# Side-chain swaps in a minibinder against ribonuclease VapC

The target is ribonuclease VapC.

Target sequence: MKYLLDTNICVYWRKGNDHIEQKILSGGIDNILVSFITASELYYGAYKSERVDENLAMIRNLIDHINVIESDDAISEAFGKLKASLEKAGMIIDDADLFIAACALVHGLTVVTNNTKHFKRIEDLKLDNWI

Starting binder: SERRRRLEARYREMNERLREQNPELADAFDDAFELVMAGDESAFEALERAKERFRGGPGARYYLLFKFIAERALGR

Folding the sequences together gives this model.
């Protein structure tokens, strides 16, 4: 089973959350992924932090040693389909969350987040919470 | 200390899983971890040498997990 971590889970992992570390070890590091959106948010957090250079080095190390899902045409199409479908149903979800969901649906991944409330609205999306 | 014991336990669990994929890299990590537990920041140089020696090989992604353990132990 392959897992797509959201930004908050990555932050908890870096801080040494025992449950997250156990899930990563049991599932295997090669099965742990982040999206380009999460990478972008982690870089944003580093640039706004008090210790920019230190946090950038940590984020670069993460990106260099974890599977990162880049955007492509399949993800772009899935995003457009999700957004249009949810708007027709009267549901508004942040574009960042929709891109994460699109990545997961295209690649058959389970989204790991501590905010499952937003993602529950997306049909066929596999969810887990490691917090 | 309890924090120290938890770091050692996490390291051992990680190293056992790495050893299944690449016992030579697991041995290199053991050498670097002795430096970590001694409070010796040269552990990061030893870890970089292991990373470069085993670049792209089996278990290379475990560098990330070890780097996180070392940073917490040494206060980086």
């Amino acid at each position: 089973m392959k897992y797509l971590l959201d930004t908050n889970i990555c932050v908890y992992w870096r801080k040494g959350n025992d449950h997250i570390e156990q899930k990563i070890l049991s599932g295997g590091i090669d099965n742990i992924l982040v999206s380009f959106i999460t990478a972008s948010e982690l870089y944003y957090g580093a640039y706004k932090s008090e210790r920019v250079d230190e946090n950038l080095a940590m984020i670069r190390n993460l990106i260099d040693h974890i599977n990162v899902i880049e955007s492509d045409d399949a993800i772009s199409e899935a995003f457009g389909k999700l957004k249009a479908s949810l708007e027709k149903a009267g549901m508004i979800i942040d574009d960042a969350d929709l891109f994460i969901a699109a990545c997961a649906l295209v690649h058959g991944l389970t989204v790991v987040t501590n905010n499952t409330k937003h993602f529950k609205r997306i049909e066929d999306l596999k969810l887990d919470n490691w917090i | 200390s309890e924090r120290r014991r938890r770091l050692e336990a996490r390291y051992r669990e990680m190293n056992e899983r790495l050893r299944e994929q690449n016992p030579e890299l697991a041995d290199a990590f053991d050498d670097a971890f002795e430096l970590v537990m001694a409070g010796d920041e040269s552990a990061f140089e030893a870890l970089e040498r292991a990373k470069e020696r085993f670049r792209g090989g089996p278990g290379a992604r475990y560098y990330l997990l070890f780097k996180f353990i070392a940073e917490r132990a040494l206060g980086r």

All structures and outcomes here are computed predictions, and none has been tested by experiment.

## Trial 1: p.Arg72Leu

What happens when leucine replaces Arg72 in the binder's fourth helix?

Result: The variant is predicted to bind worse than its parent, the starting design. Arg72 lies against target Gly16 and forms a salt bridge with target Glu21. Leucine cannot pair with that charge, which may explain why the variant has no reliable placement on the target.

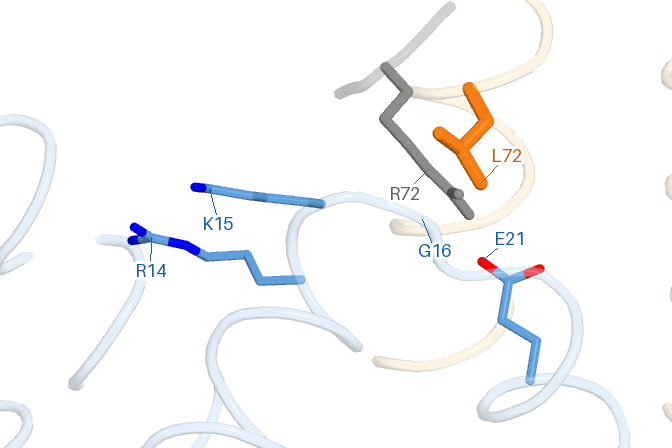
The p.Arg72Leu swap near target Gly16 and Glu21, with the old side chain gray, the new one orange and target residues blue. Each close-up shows one of several predicted models, with close polar atoms joined by dashes; the description keeps to bonds found in a majority of the models.

## Trial 2: p.Leu64Phe

How does an aromatic ring fare at position 64 of the same helix?

Result: Predicted affinity falls. Binder Leu64 nestles among target Trp13, Asn61, Leu62 and His65, whereas phenylalanine leaves the binding position uncertain. Both side chains are hydrophobic, so the likely trouble is the ring's size or shape.

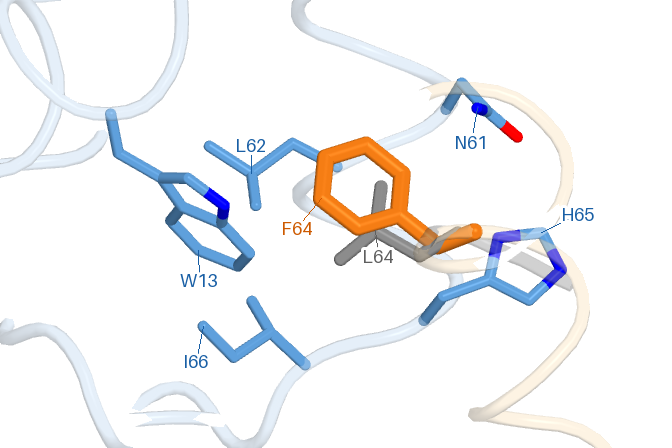
The p.Leu64Phe swap with target Trp13, Asn61, Leu62, His65 and Ile66.

## Trial 3: p.Arg10Thr

What does shortening Arg10 to threonine do in the binder's first helix?

Result: Predicted affinity is about the same, and the parent stays. Arginine makes a salt bridge with target Glu21 and a hydrogen bond to the backbone of target Asp18; threonine only grazes target Glu21 and Leu25. A new salt bridge from binder Glu71 to target Arg14 may offset the loss.

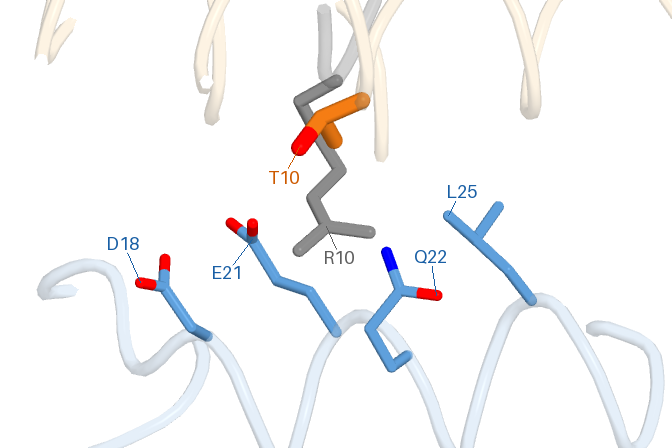
The p.Arg10Thr swap with target Asp18, Glu21, Gln22 and Leu25.

## Trial 4: p.Tyr63Leu

Suppose Tyr63, in the fourth helix, becomes leucine. What follows?

Result: The variant is expected to bind about as well as the parent, which is kept. Tyrosine rests on target His65, which leucine hardly reaches, and binder Glu71 again pairs with target Arg14. The ring's contact appears dispensable.

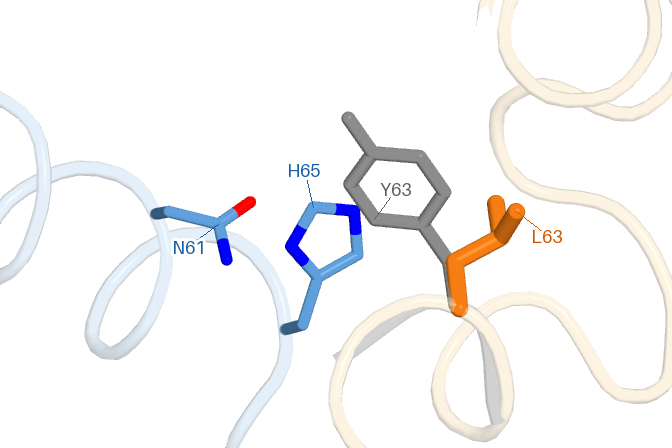
The p.Tyr63Leu swap beside target Asn61 and His65.

## Trial 5: p.Gly57Val

What comes of putting valine in place of Gly57 in a binder loop?

Result: Predicted binding barely moves, and the swap is set aside. Neither residue keeps up any contact with the target. Valine restricts a backbone more than glycine does, but this loop seems to tolerate it.

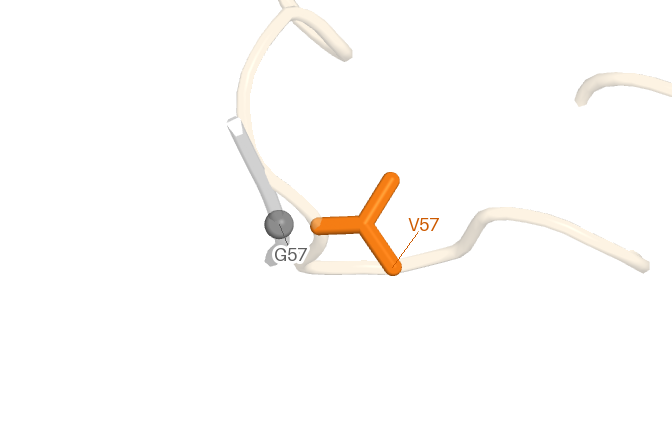
The p.Gly57Val swap, with no target residue near enough to draw.

## Trial 6: p.Tyr63Gln

How does a polar amide compare with the binder's ring at position 63?

Result: Expected affinity stays level, so the parent remains. Glutamine lies against target His65 as tyrosine does, and binder Arg10 picks up contact with target Gln22. With leucine also tolerated, position 63 seems undemanding.

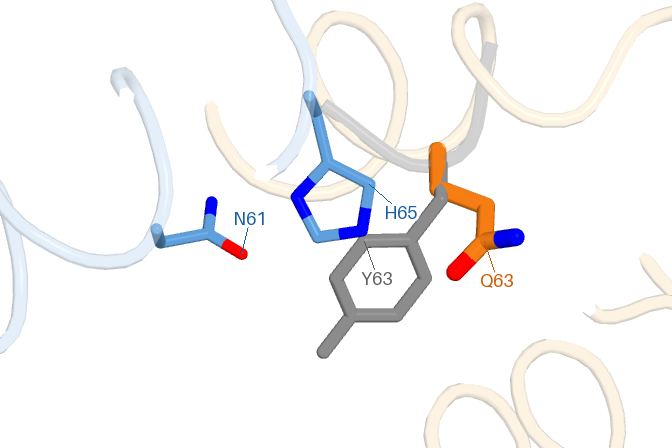
The p.Tyr63Gln swap beside target Asn61 and His65.

## Trial 7: p.Leu64Ile

What if binder Leu64 becomes its isomer, isoleucine?

Result: This variant is predicted to bind better and becomes the parent. Isoleucine keeps leucine's neighbors, target Trp13, Asn61, Leu62 and His65. Around it, binder Tyr63 now meets target Asn61, while binder Lys67 and Phe68 reach target Met58. Branching closer to the backbone may seat the helix more snugly without adding bulk.

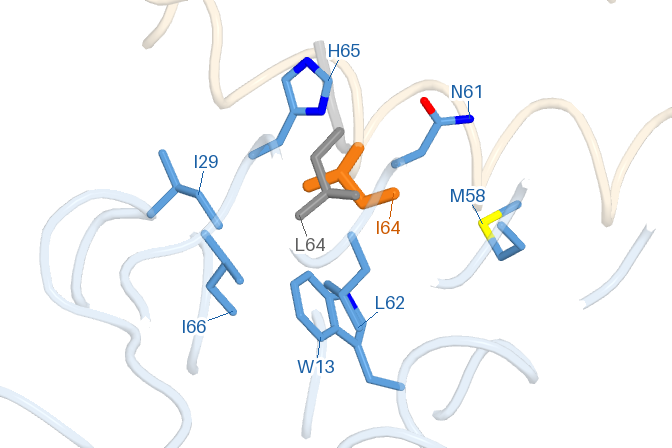
The p.Leu64Ile swap among target Trp13, Met58, Asn61, Leu62 and His65.

## Trial 8: p.Arg61Tyr

What does tyrosine do in place of Arg61, early in the fourth helix?

Result: The variant is expected to be a much weaker binder. Arg61 touches target Ile29 and His65, forms a salt bridge with target Asp30 and hydrogen-bonds to target Asn67. With tyrosine, no dependable binding arrangement emerges. A rigid, neutral ring probably cannot reproduce those polar links.

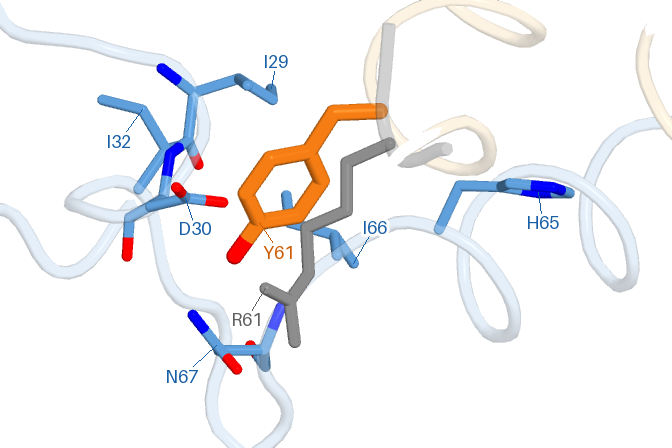
The p.Arg61Tyr variant laid onto the parent's pose, with target Ile29, Asp30, His65 and Asn67.

## Trial 9: p.Lys67Ala

What is the effect of trimming Lys67, in the fourth helix, to alanine?

Result: Predicted affinity rises sharply, and the swap joins p.Leu64Ile in the parent. Alanine touches target Met58 just as lysine does. Binder Arg61 gains a hydrogen bond to the backbone of target His65, though some packing elsewhere is lost, including binder Leu65 against target Ile29.

A small, helix-favoring residue may suit the hydrophobic methionine better than a long, charged one. The contacts alone do not explain so large a gain.

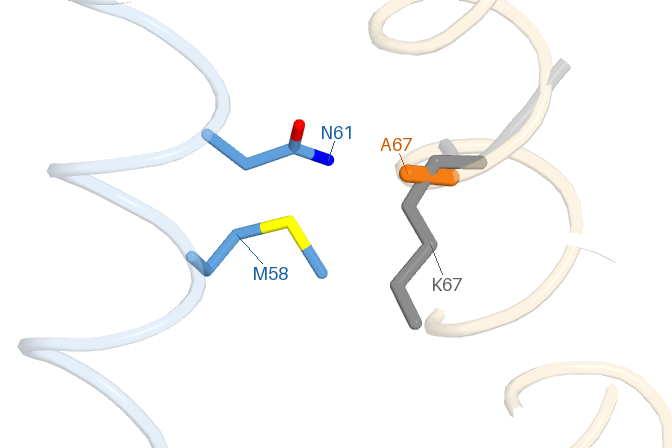
The p.Lys67Ala swap near target Met58 and Asn61.

## Trial 10: p.Arg61Val

How does a short, branched side chain serve at binder position 61?

Result: The variant is predicted to bind far worse. Valine packs against target Leu25 and Ile29, but the salt bridge to target Asp30 and the hydrogen bonds to target His65 and Asn67 vanish. The binder also shifts, with its Glu13 and Met14 leaving target Leu25. Arginine's polar links may help hold the whole binder in register.

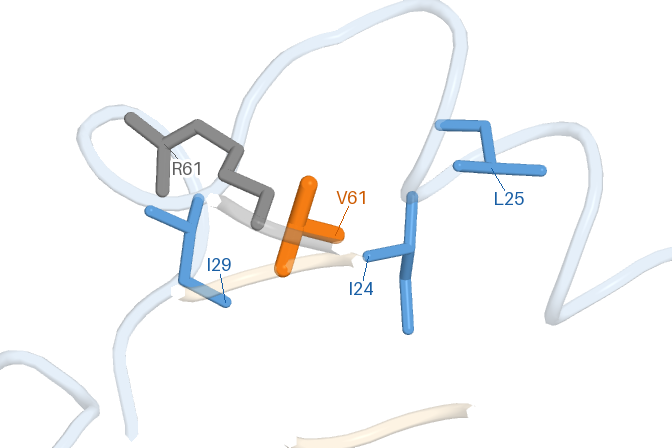
The p.Arg61Val swap with the old binder laid onto the new pose, near target Ile24, Leu25 and Ile29.

## Trial 11: p.Glu13Gln

What happens when Glu13, in the first helix, trades its acid for an amide?

Result: The variant is expected to be a stronger binder, and the swap is carried forward. The parent's glutamate only rests on target Leu25; glutamine keeps that contact and hydrogen-bonds to target Gln22. Binder Lys51 and the backbone of binder Tyr63 gain hydrogen bonds to target Asn61, while binder Met14 and Ile64 lose some packing.

An amide can both donate and accept hydrogen bonds. Shedding a negative charge may also help on a target helix that carries Asp18 and Glu21.

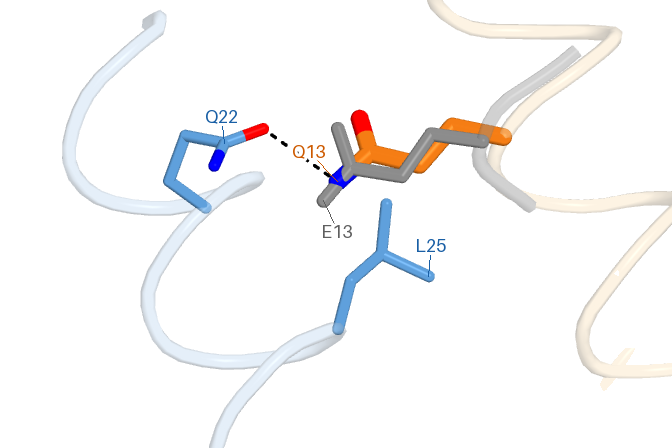
The p.Glu13Gln swap with target Gln22 and Leu25.

## Trial 12: p.Arg17Glu

One turn along that helix, what does reversing the charge of Arg17 do?

Result: Predicted affinity drops steeply. Both side chains touch target Leu25, but only arginine hydrogen-bonds to its backbone, presumably because glutamate has no hydrogen to offer a carbonyl oxygen. Farther off, binder Arg61 and Tyr63 lose their hydrogen bonds to target His65 and Asn61, which suggests that the disturbance spreads.

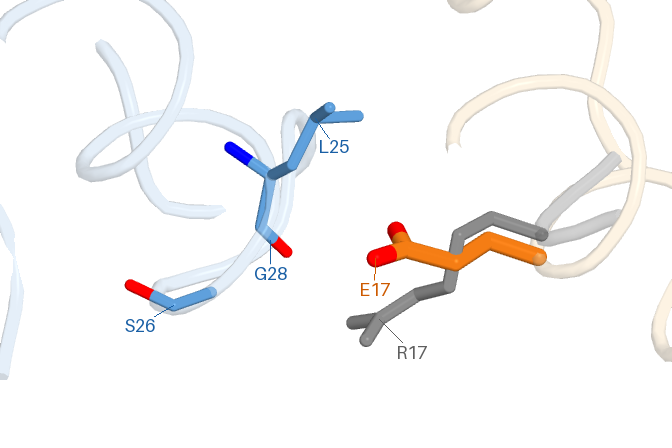
The p.Arg17Glu swap near target Leu25, Ser26 and Gly28.

## Trial 13: p.Ala60Ser

What does adding a hydroxyl to Ala60 in the fourth helix change?

Result: No appreciable change in binding is predicted, and the parent stands. Alanine and serine both just brush target His65, and the hydroxyl finds no hydrogen-bond partner on the target.

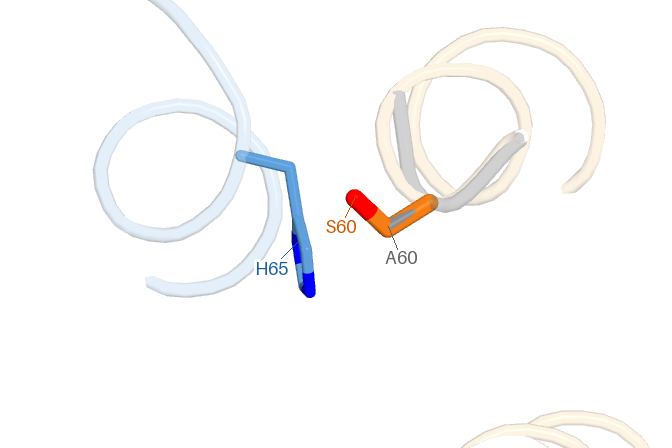
The p.Ala60Ser swap beside target His65.

## Trial 14: p.Tyr62Asp

How does aspartate compare with Tyr62 in the same helix?

Result: Binding is predicted to be much worse. Tyrosine covers target Ile29, which the short aspartate scarcely meets. Next door, binder Arg61 loses its packing against target Asp30 and its hydrogen bond partner count aside, binder Tyr63 no longer hydrogen-bonds to target Asn61. A negative charge probably suits neither the hydrophobic isoleucine nor the acid beside it.

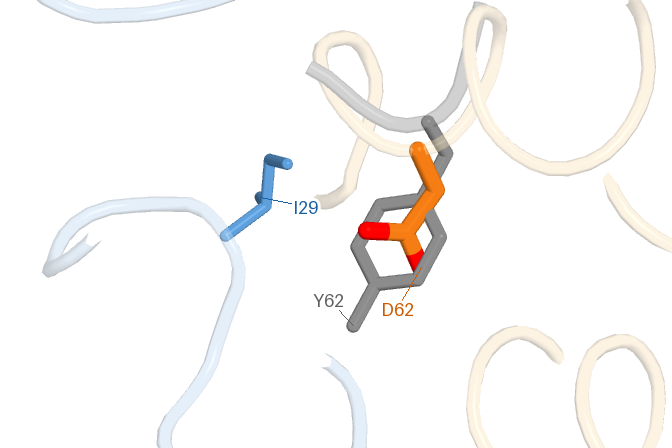
The p.Tyr62Asp swap beside target Ile29.

## Trial 15: p.Lys51Tyr

What happens when tyrosine replaces Lys51 in the binder's third helix?

Result: A much weaker binder is expected. Lysine hydrogen-bonds to target Asn61 and leans on target His65. Tyrosine keeps the packing but moves the hydrogen bond to that histidine, and binder Arg10 loses touch with target Gln22. The link to the asparagine, or lysine's charge, may matter, although these modest changes do not fully account for the loss.

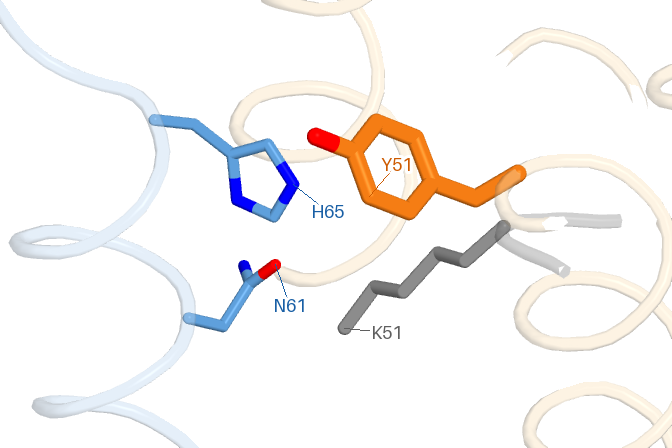
The p.Lys51Tyr swap with target Asn61 and His65.

## Trial 16: p.Ile64Phe

With the current parent, what does phenylalanine do at binder position 64?

Result: The variant is predicted to bind far worse. Isoleucine fits among target Trp13, Leu62, His65 and Ile66, while the ring again leaves the complex without a trustworthy arrangement. Taken together, leucine, isoleucine and phenylalanine suggest a hydrophobic site with little spare room.

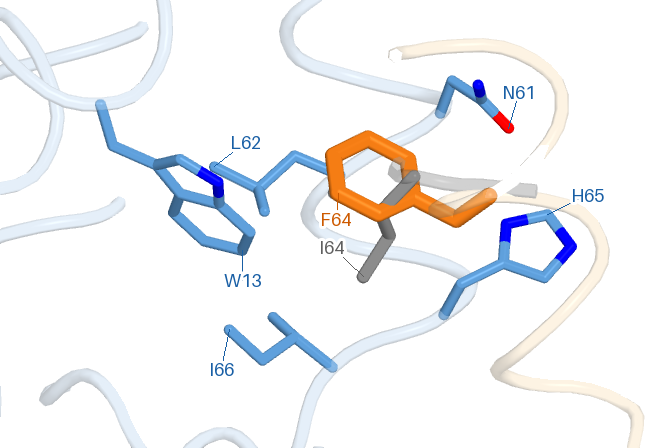
The p.Ile64Phe swap with target Trp13, Asn61, Leu62, His65 and Ile66.

## Trial 17: p.Arg61Leu

How does leucine fare in place of binder Arg61?

Result: Predicted affinity falls a long way. Like valine, leucine settles against target Leu25 and Ile29 and gives up the links to target Asp30, His65 and Asn67. The shift also brings binder Glu41 close to the like-charged target Glu54. Tyrosine, valine and leucine all lack arginine's charged, hydrogen-donating tip, the likeliest common cause.

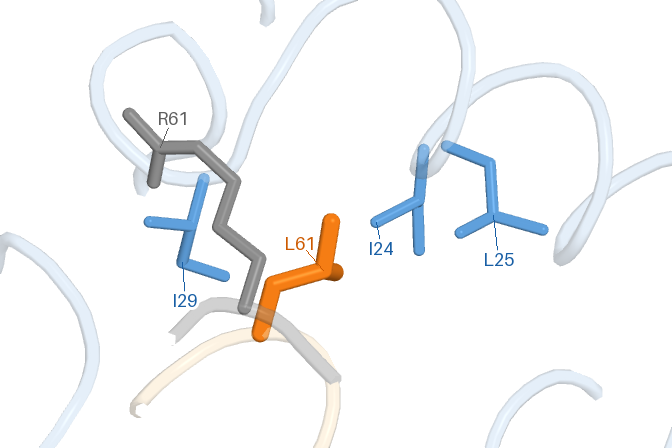
The p.Arg61Leu swap with the old binder laid onto the new pose, near target Ile24, Leu25 and Ile29.

## What does VapC want from a binder?

The best design is p.Glu13Gln/p.Leu64Ile/p.Lys67Ala. It is predicted to bind far better than the starting design, and its interface is modelled with confidence.

Final binder: SERRRRLEARYRQMNERLREQNPELADAFDDAFELVMAGDESAFEALERAKERFRGGPGARYYILFAFIAERALGR

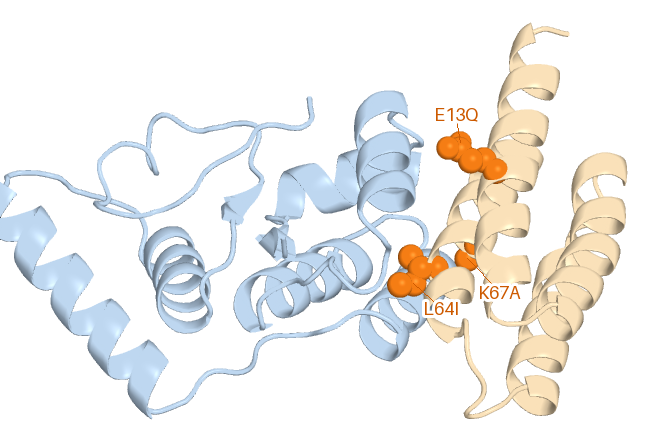
The final complex, with the target pale blue, the binder pale orange and the side chains that differ from the start as orange spheres.

The predictions favor a closely fitted hydrophobic center on the binder's fourth helix: isoleucine at 64 against target Trp13, Leu62, His65 and Ile66, a small alanine at 67 against target Met58, and tyrosine at 62 over target Ile29. Binder Leu65 and Phe68 also pack against target Trp13, but neither is varied here.

Around that center, they favor long side chains that donate hydrogen bonds. Binder Arg61 engages target Asp30, His65 and Asn67, and binder Arg72 pairs with target Glu21. Binder Arg17 holds the backbone of target Leu25, binder Lys51 reaches target Asn61, and the binder's neutral Gln13 meets target Gln22.

Binder positions 10, 57, 60 and 63 tolerate the swaps tried. The predictions argue against phenylalanine at 64, acids at 17 or 62, tyrosine at 51, and hydrophobic replacements for the arginines at 61 and 72.